The target is a MIR domain-containing protein from Ecdysozoa, and the sequence used here may be just one domain of it. Its binding site combines a strand available for backbone pairing with a neighbouring hydrophobic patch, bordered by charged side chains.

The target sequence is: MRLQAIIWMFSMFFCAQGRGTQHVTCGSVVKLLNPYYKVRLHSHDVKYGSGSGQQSVTGTPQQEDHNSNWLLKGPVKKTCPRGELIKCGQVVRLEHLPTKRNLHSHQFSSPLSDKQEISAFGEDGEGDSGDEWMVMCDGEEWGRDESIMLRHVDTEVYLGVTGQQYGRPIHGQNEVVGLTRSGVQARWQTMEGVFINPSEFSDDSRLFHDPSEL

The starting design is a 69-residue minibinder: DESILEKELVDSEVVGPFNFKVLKLSIARNYGVDENDPDLVEAHREAVERQRAGRGRRRDLLDLYLRRR

Here is the predicted structure of the unmutated complex.
């Protein structure tokens, strides 16, 4: 009775809450954790003093950080409709939500390890092909709890963490760079966020308050 | 466009600590609304106040924004 009731309660709990998205979709805003270093991908309006001079991108150990929110959107010339499942091998951009700059790379040297610099680039969500990243995952679609890699389309480096830490004023933040090899340093998992459920966009062509479609 | 904003809140799953700032910015970017729109800014301020007072709900940002427009 009690064990059976407990199992039934867990099953009923999941059913009662409904099943949210188990996969990552375009239009979702996510934090990305590197599980090995336990840092989330972070940026804020502090520019590198060397390299490109663009907005810095780092790894933060702080879980409750508004500057770790990234909007998932399609590549420069291709719309990714809101709620479309992101496939393994798909190209995306990651917009830093607070500053509207895109996760970006060029062949500049990073400040601590002299590897490929990672920056946030552009204005109001606009940028260039250096903002494009291929989602490297197993199977067909990007799983929400899956450890994935992001490969830079133009230069083929992997987004990664070196384990080296900055000093003041951004003490405790980790260097994020483009790595030439994959591995635990280049693994990322979605964590906190606003996950868009898989799209009813084709089924939602009729707007609730738009009689012009009649 | 109000139906699109309502759909955003219904058709999404918030994982982790609830945060009206993230929701505001998500609404702004996904629907082309200016994040500095006075009605959205004021709705956000009021939603945060309700949360601090122990009366906050997930829908507050949307409901307050739509009511002000």
């Amino acid at each position: 009775m009690r064990l059976q009731a407990i199992i039934w309660m867990f099953s009923m709990f999941f059913c009662a809450q409904g099943r949210g998205t188990q996969h990552v979709t375009c239009g979702s805003v996510v934090k990305l954790l590197n599980p090995y270093y336990k840092v989330r991908l972070h940026s804020h309006d502090v520019k590198y003093g060397s390299g490109s001079g663009q907005q810095s991108v780092t790894g933060t150990p702080q879980q409750e950080d508004h500057n770790s929110n990234w909007l998932l959107k399609g590549p420069v010339k291709k719309t990714c409709p809101r709620g479309e499942l992101i496939k393994c091998g798909q190209v995306v951009r990651l917009e830093h939500l607070p500053t509207k700059r895109n996760l970006h790379s060029h062949q500049f040297s990073s400040p601590l390890s002299d590897k490929q610099e990672i920056s946030a680039f552009g204005e109001d969500g606009e940028g260039d092909s250096g903002d494009e990243w291929m989602v490297m995952c197993d199977g067909e679609e990007w799983g929400r709890d899956e450890s994935i890699m992001l490969r830079h389309v133009d230069t083929e480096v992997y987004l990664g963490v070196t384990g080296q830490q900055y000093g003041r004023p951004i003490h405790g933040q980790n260097e994020v760079v483009g790595l030439t090899r994959s591995g635990v340093q280049a693994r990322w998992q979605t964590m906190e966020g606003v996950f868009i459920n898989p799209s009813e966009f084709s089924d939602d062509s009729r707007l609730f308050h738009d009689p012009s479609e009649l | 466009d109000e139906s699109i904003l309502e759909k955003e809140l219904v058709d999404s799953e918030v994982v982790g600590p609830f945060n009206f700032k993230v929701l505001k910015l998500s609404i702004a970017r996904n629907y082309g609304v200016d994040e500095n729109d006075p009605d959205l800014v004021e709705a956000h301020r009021e939603a945060v106040e309700r949360q601090r007072a122990g009366r906050g709900r997930r829908r507050d940002l949307l409901d307050l924004y739509l009511r002000r427009r």

At the start, the binder's segment from D11 to V15 pairs with the backbone of target G193, F195 and N197. Its second helix lies across target N69, L71, L97 and V194, and reaches the charges of target R82 and E95. All structures and binding effects here are computed, not measured. Each trial modifies the working design, meaning the best one so far.

The first trial is S12V. Compared with the starting design, the binder carrying it shows a predicted gain in affinity. Serine at this position in the pairing strand touches target I196, whereas valine reaches both V194 and I196. Valine favors strand geometry and suits these nonpolar neighbours, which probably explains the gain. The pose also shifts: binder V10 meets target I196, and target R82 trades its salt bridge to binder E8 and hydrogen bond to binder Y31 for a bond to the backbone of binder N30. S12V is carried forward.

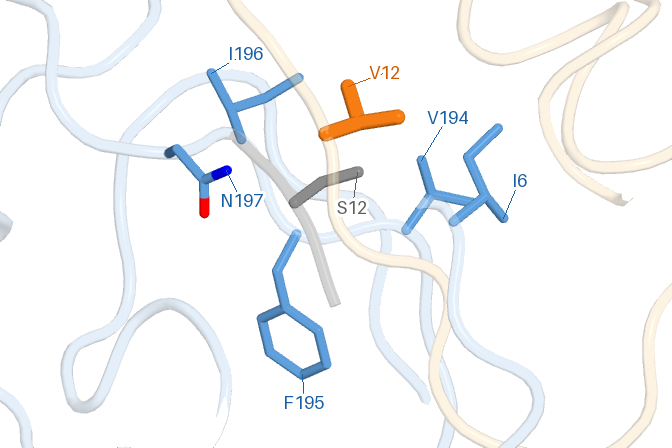
S12V is shown beside target V194, F195 and I196, with the old side chain gray, the new one orange and target residues blue. Dashes in these pictures mark polar contacts in a single prediction; a bond that most other predictions lack is treated as absent in the text.

Once E13H/S26T is in the sequence, affinity is expected to be higher. On the strand, histidine keeps the backbone bond to target F195, gives up the salt bridge to R144, and touches T21 instead of G20. In the second helix, serine only grazes the target, while threonine settles against target V29 and V194 as the pose adjusts. Its extra methyl group plausibly improves the fit, although this trial cannot separate the two substitutions. Both enter the working design.

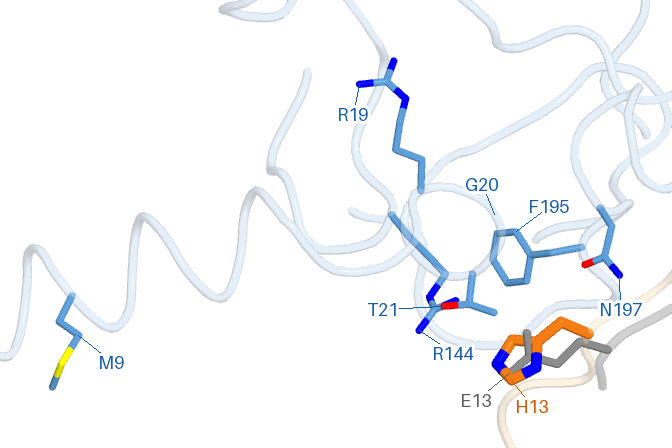
E13H is shown with target G20, T21, R144 and F195.

H13E in the binder is predicted to be on par with the working design. Glutamate recovers the salt bridge to target R144 and loses the contact with T21, with the backbone bond to F195 intact. Since this reversal makes little difference, S26T is the likelier source of the preceding gain. The working design keeps H13.

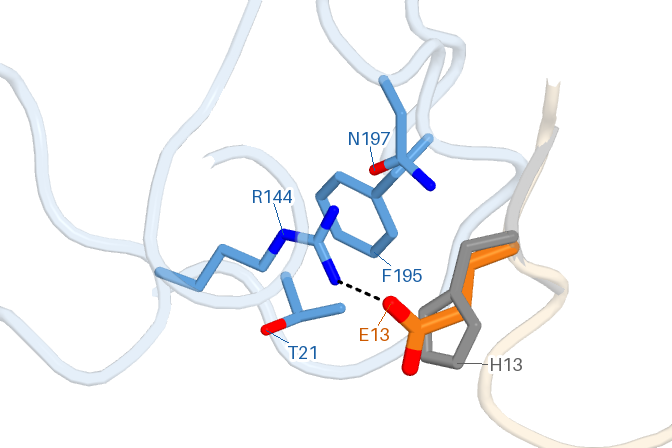
H13E is shown among target T21, R144, F195 and N197.

With K21E in place, modelled binding is about the same as for the working design. Neither lysine nor glutamate at this second-helix position makes a lasting target contact, which may be why a charge reversal is tolerated despite a shift in pose. K21 stays.

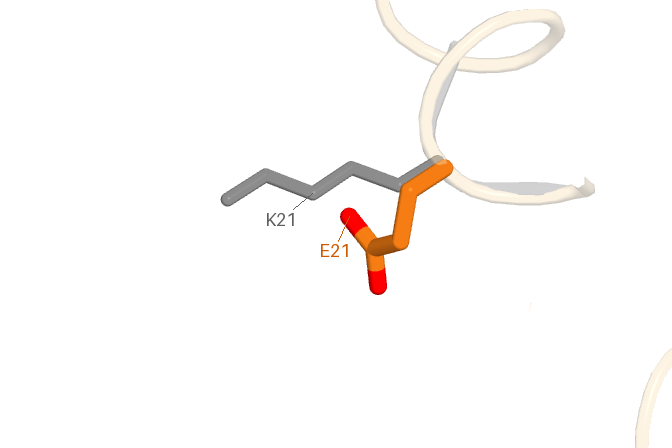
K21E is shown with no target residue near enough to draw.

Should D11E be adopted, the target is expected to be held equally tightly. This loop residue, just before the binder's strand, hydrogen bonds to target N197 from backbone to backbone. Lengthening the side chain preserves both that bond and the charge, and D11 is retained.

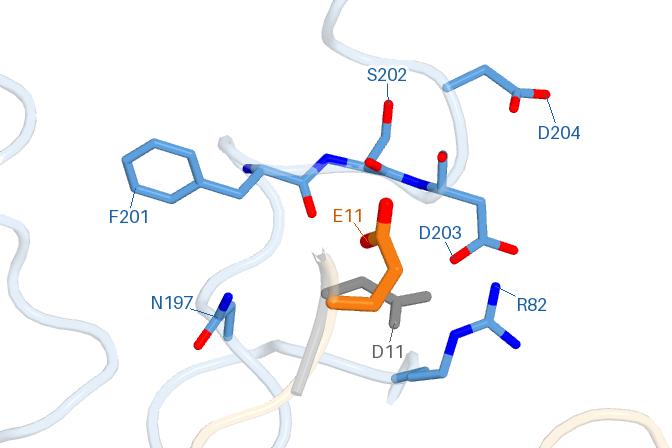
D11E is shown near target R82, N197 and D204.

Compared with the working design, the binder carrying P17Y shows a predicted loss of affinity. Both side chains rest against target E64 from the loop after the strand, so the contacts do not explain the loss. A bulky aromatic ring may simply fit this corner poorly. Proline stays.

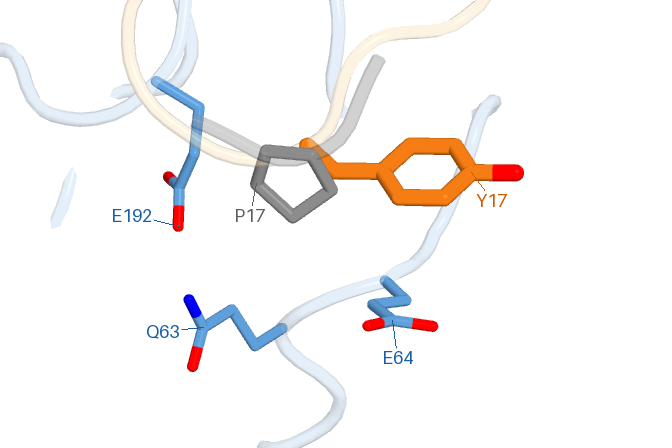
P17Y is shown with target Q63, E64 and E192.

Once R29E is in the sequence, computed affinity is lower. From the second helix, arginine leans on target L71 and forms a salt bridge with E95, despite the positive K73 nearby. Glutamate keeps the L71 contact and finds a salt bridge with target K100, but puts a negative charge beside E95. The new pairing apparently cannot make up for turning that attraction into repulsion, and R29 is kept.

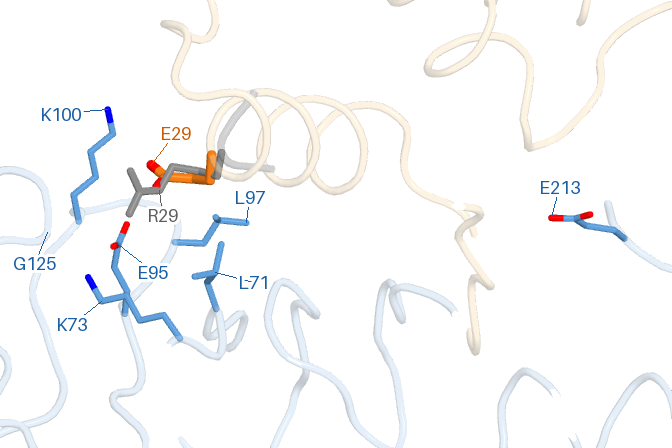
R29E is shown among target L71, K73, E95 and K100.

H13E/H44L is predicted to make a better binder than the working design. In a shifted pose, binder E13 regains the salt bridge to target R144, touches G20 and hydrogen bonds to the backbone of T21. Position 44, in the binder's third helix, has no persistent target contact as either residue. Because H13E alone was neutral, the gain seems to need H44L, by itself or together with the glutamate. Leucine may stabilize the helix or the binder's internal packing. Both substitutions are carried forward.

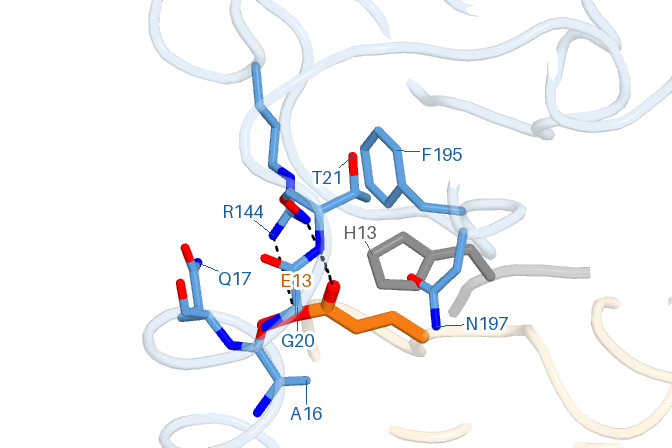
H13E is shown near target G20, T21, R144 and F195, with the old binder laid onto the new pose.

With P17V in place, predicted binding is about as strong as for the working design. Proline now only brushes target F13, E64 and E192, while valine makes firmer contact with E64 as the pose moves. Set beside P17Y, this suggests that the loop can do without the proline ring but prefers a compact residue. P17 remains.

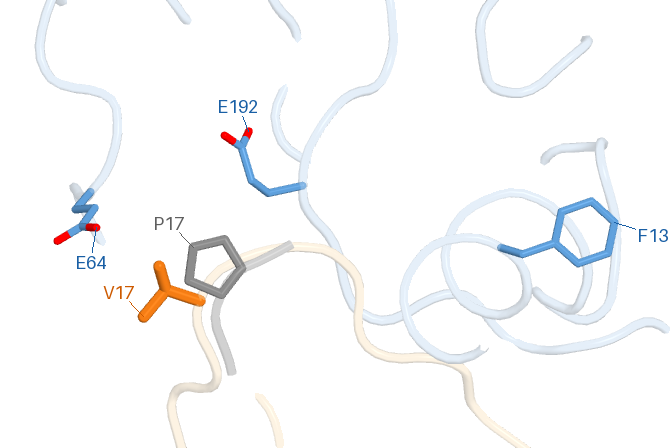
P17V is shown beside target F13, E64 and E192.

Should T26V be adopted, the target is expected to be held more weakly. Valine is nearly the same shape as threonine and still lies against target V29 and V194, although the pose shifts. The contacts offer no clear cause. The chemical difference is a methyl in place of a hydroxyl, so the hydroxyl may contribute something, perhaps a hydrogen bond within the binder's helix. T26 is kept.

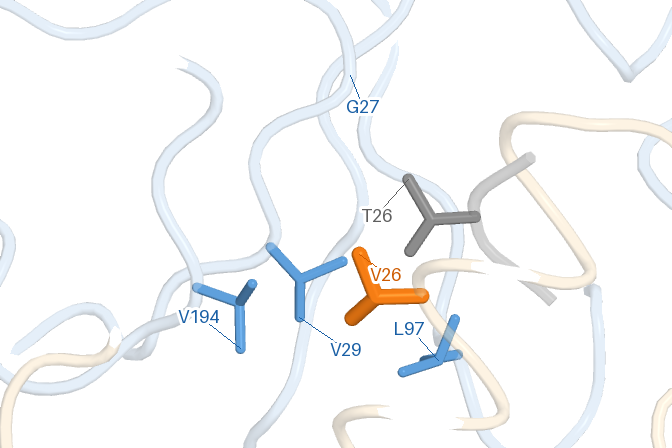
T26V is shown with target G27, V29, L97 and V194.

Compared with the working design, the binder carrying E13R/T26D shows a large predicted loss of affinity. It can no longer be placed reliably on the target, so only the old contacts can guide us. Arginine would put a positive charge where binder E13 pairs with target R144, and aspartate would press a negative charge against the nonpolar target V29 and V194. Either could be damaging, and their shares are unknown. Neither is kept.

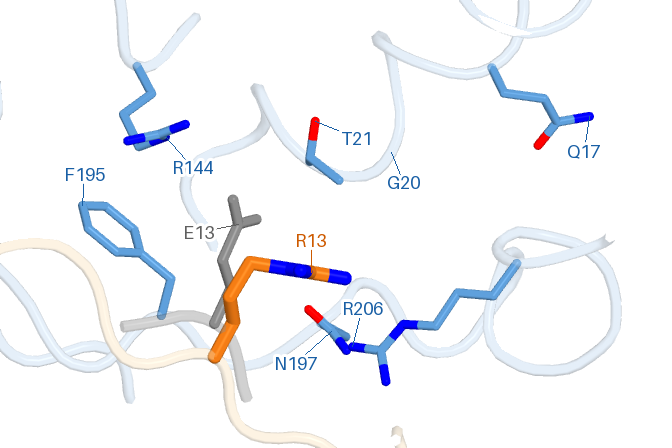
E13R is shown near target G20, T21, R144 and F195.

Once E35Q is in the sequence, computed affinity is essentially unchanged. This glutamate, in the loop after the second helix, makes only glancing contact with target K100, and glutamine has no consistent partner in the shifted pose. The charge seems to contribute little in this setting. E35 stays.

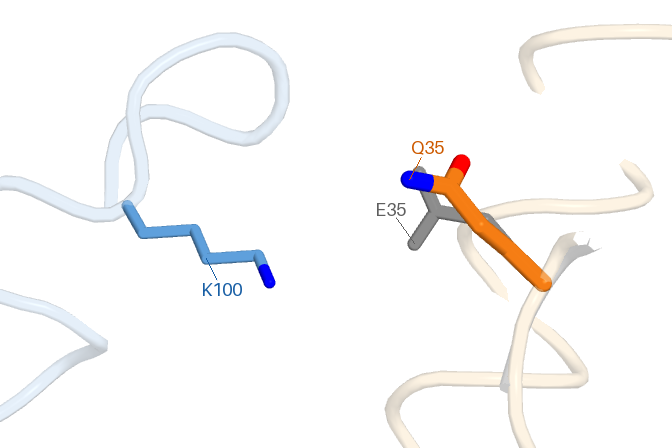
E35Q is shown with target K100.

V15D/N30Q is predicted to make a poorer binder than the working design. On the strand, aspartate keeps the backbone bond to target G193 and the contact with F195, and adds salt bridges to R19 and R144. In the second helix, glutamine preserves the interactions of asparagine with target G27 and R82 and also reaches I196. The pose shifts, and the added contacts bring no net benefit. Aspartate is a poor strand former and costly to strip of water, and glutamine may be too long, but the two effects cannot be separated. Both are dropped.

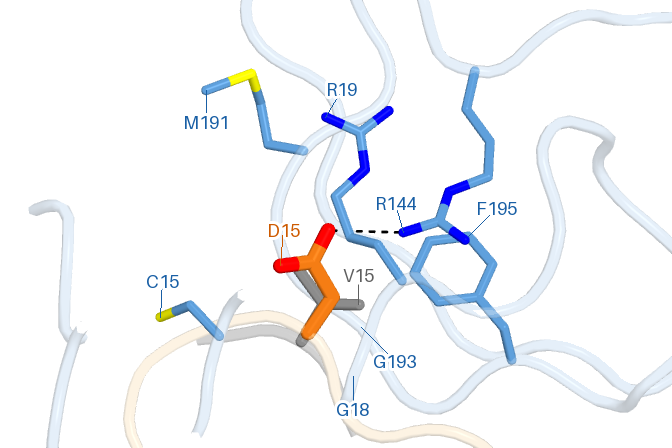
V15D is shown among target R19, R144, G193 and F195.

With L40F in place, modelled binding is stronger than for the working design. Neither residue makes sustained target contact from this position in the third helix, so direct contacts do not account for the gain. Position 40 is about one helical turn from binder L44, and the larger ring may improve the packing that supports the binding face. The pose does shift, which would fit an indirect effect. L40F joins the working design.

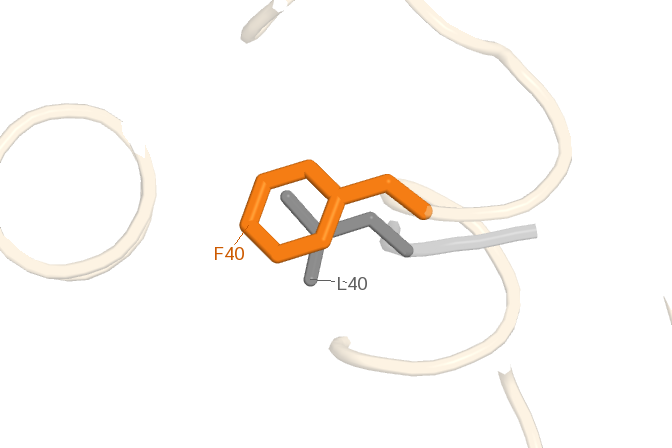
L40F is shown with no target residue close enough to include.

Should V15P/K24L be adopted, the target is expected to be held more weakly. Proline still touches target F195 and keeps a backbone bond to G193, while position 24 in the second helix has no regular target partner before or after. As the pose moves, binder V14 meets target V194 and binder R29 loses its close packing with target E95. Proline lacks an amide hydrogen and restricts the backbone, making it a plausible liability in a pairing strand, but K24L could also contribute. Neither is retained.

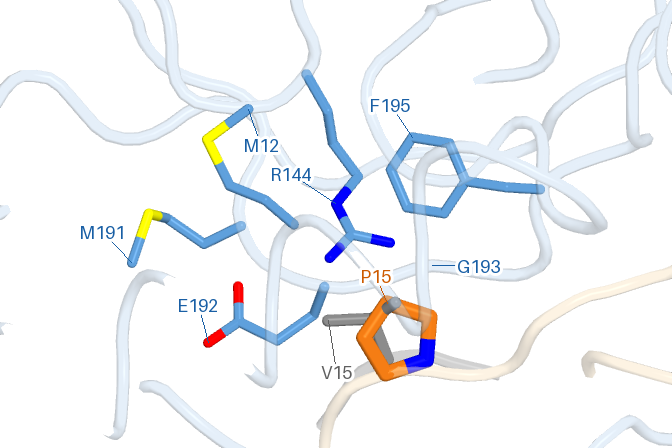
V15P is shown beside target M191, E192, G193 and F195.

Compared with the working design, the binder carrying F18L shows no appreciable change in predicted affinity. Neither side chain engages the target consistently from this loop. The pose adjusts so that binder N19 hydrogen bonds to target H66, while binder R29 loses its packing against target E95. These changes may be minor or may offset each other. F18 stays.

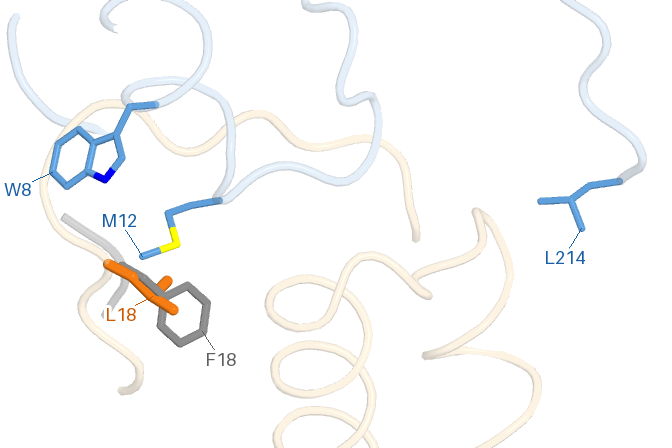
F18L is shown with target W8, M12 and L214.

Once V15P/D63E is in the sequence, affinity is expected to be lower. Proline stays against target F195, but here the backbone bond to G193 is lost. Position 63, in the fourth helix, has no stable target contact as either acid. In the shifted pose, binder V14 touches target V194, and binder R29 comes up against the like-charged target K100. V15P is never tested alone, but its presence in two unfavorable pairs points to disturbed strand pairing. Both substitutions are dropped.

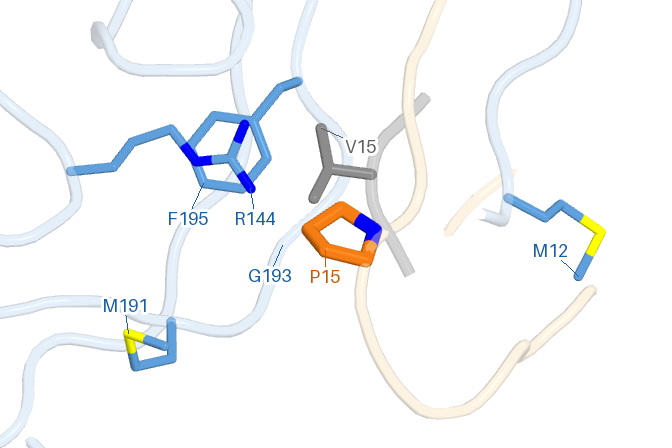
V15P is shown near target R144, M191, G193 and F195.

The best design overall carries S12V/S26T/L40F/H44L, with position 13 back at its original glutamate. It is predicted to bind far better than the starting design, and its interface is modelled with confidence.

Its sequence is: DESILEKELVDVEVVGPFNFKVLKLTIARNYGVDENDPDFVEALREAVERQRAGRGRRRDLLDLYLRRR

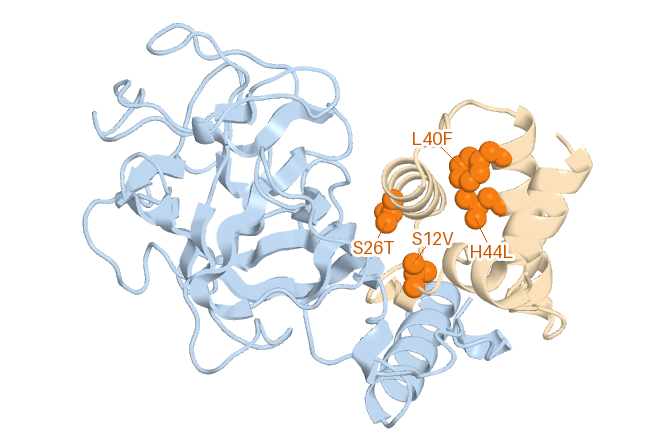
The whole final complex is shown with the target pale blue, the binder pale orange and the side chains that differ from the start as orange spheres.

For this target, the predictions favor a binder whose positions 11, 13 and 15 pair through the backbone with target N197, F195 and G193. Along that segment they favor valine at 12 against target V194 and valine at 15 against target F195. Position 11 accepts either acid, and position 13 accepts histidine or glutamate, the latter pairing with target R144.

On the second helix, they favor threonine at 26 over target V29 and V194, and arginine at 29 opposite target E95. The rest of that face in the best design is binder V22 on target N69, binder L25 on target L97, binder N30 on target G27 and R82, and binder Y31 also on R82. Binder E35 forms a salt bridge with target K100 in the final model, though its charge was dispensable when tested. Away from the interface, hydrophobic residues at binder positions 40 and 44 appear to help indirectly.

The predictions argue against tyrosine at binder position 17, valine at 26 and glutamate at 29. On the less certain evidence of paired substitutions, they also discourage proline or aspartate at 15, glutamine at 30, and above all a positive charge at 13 combined with a negative one at 26.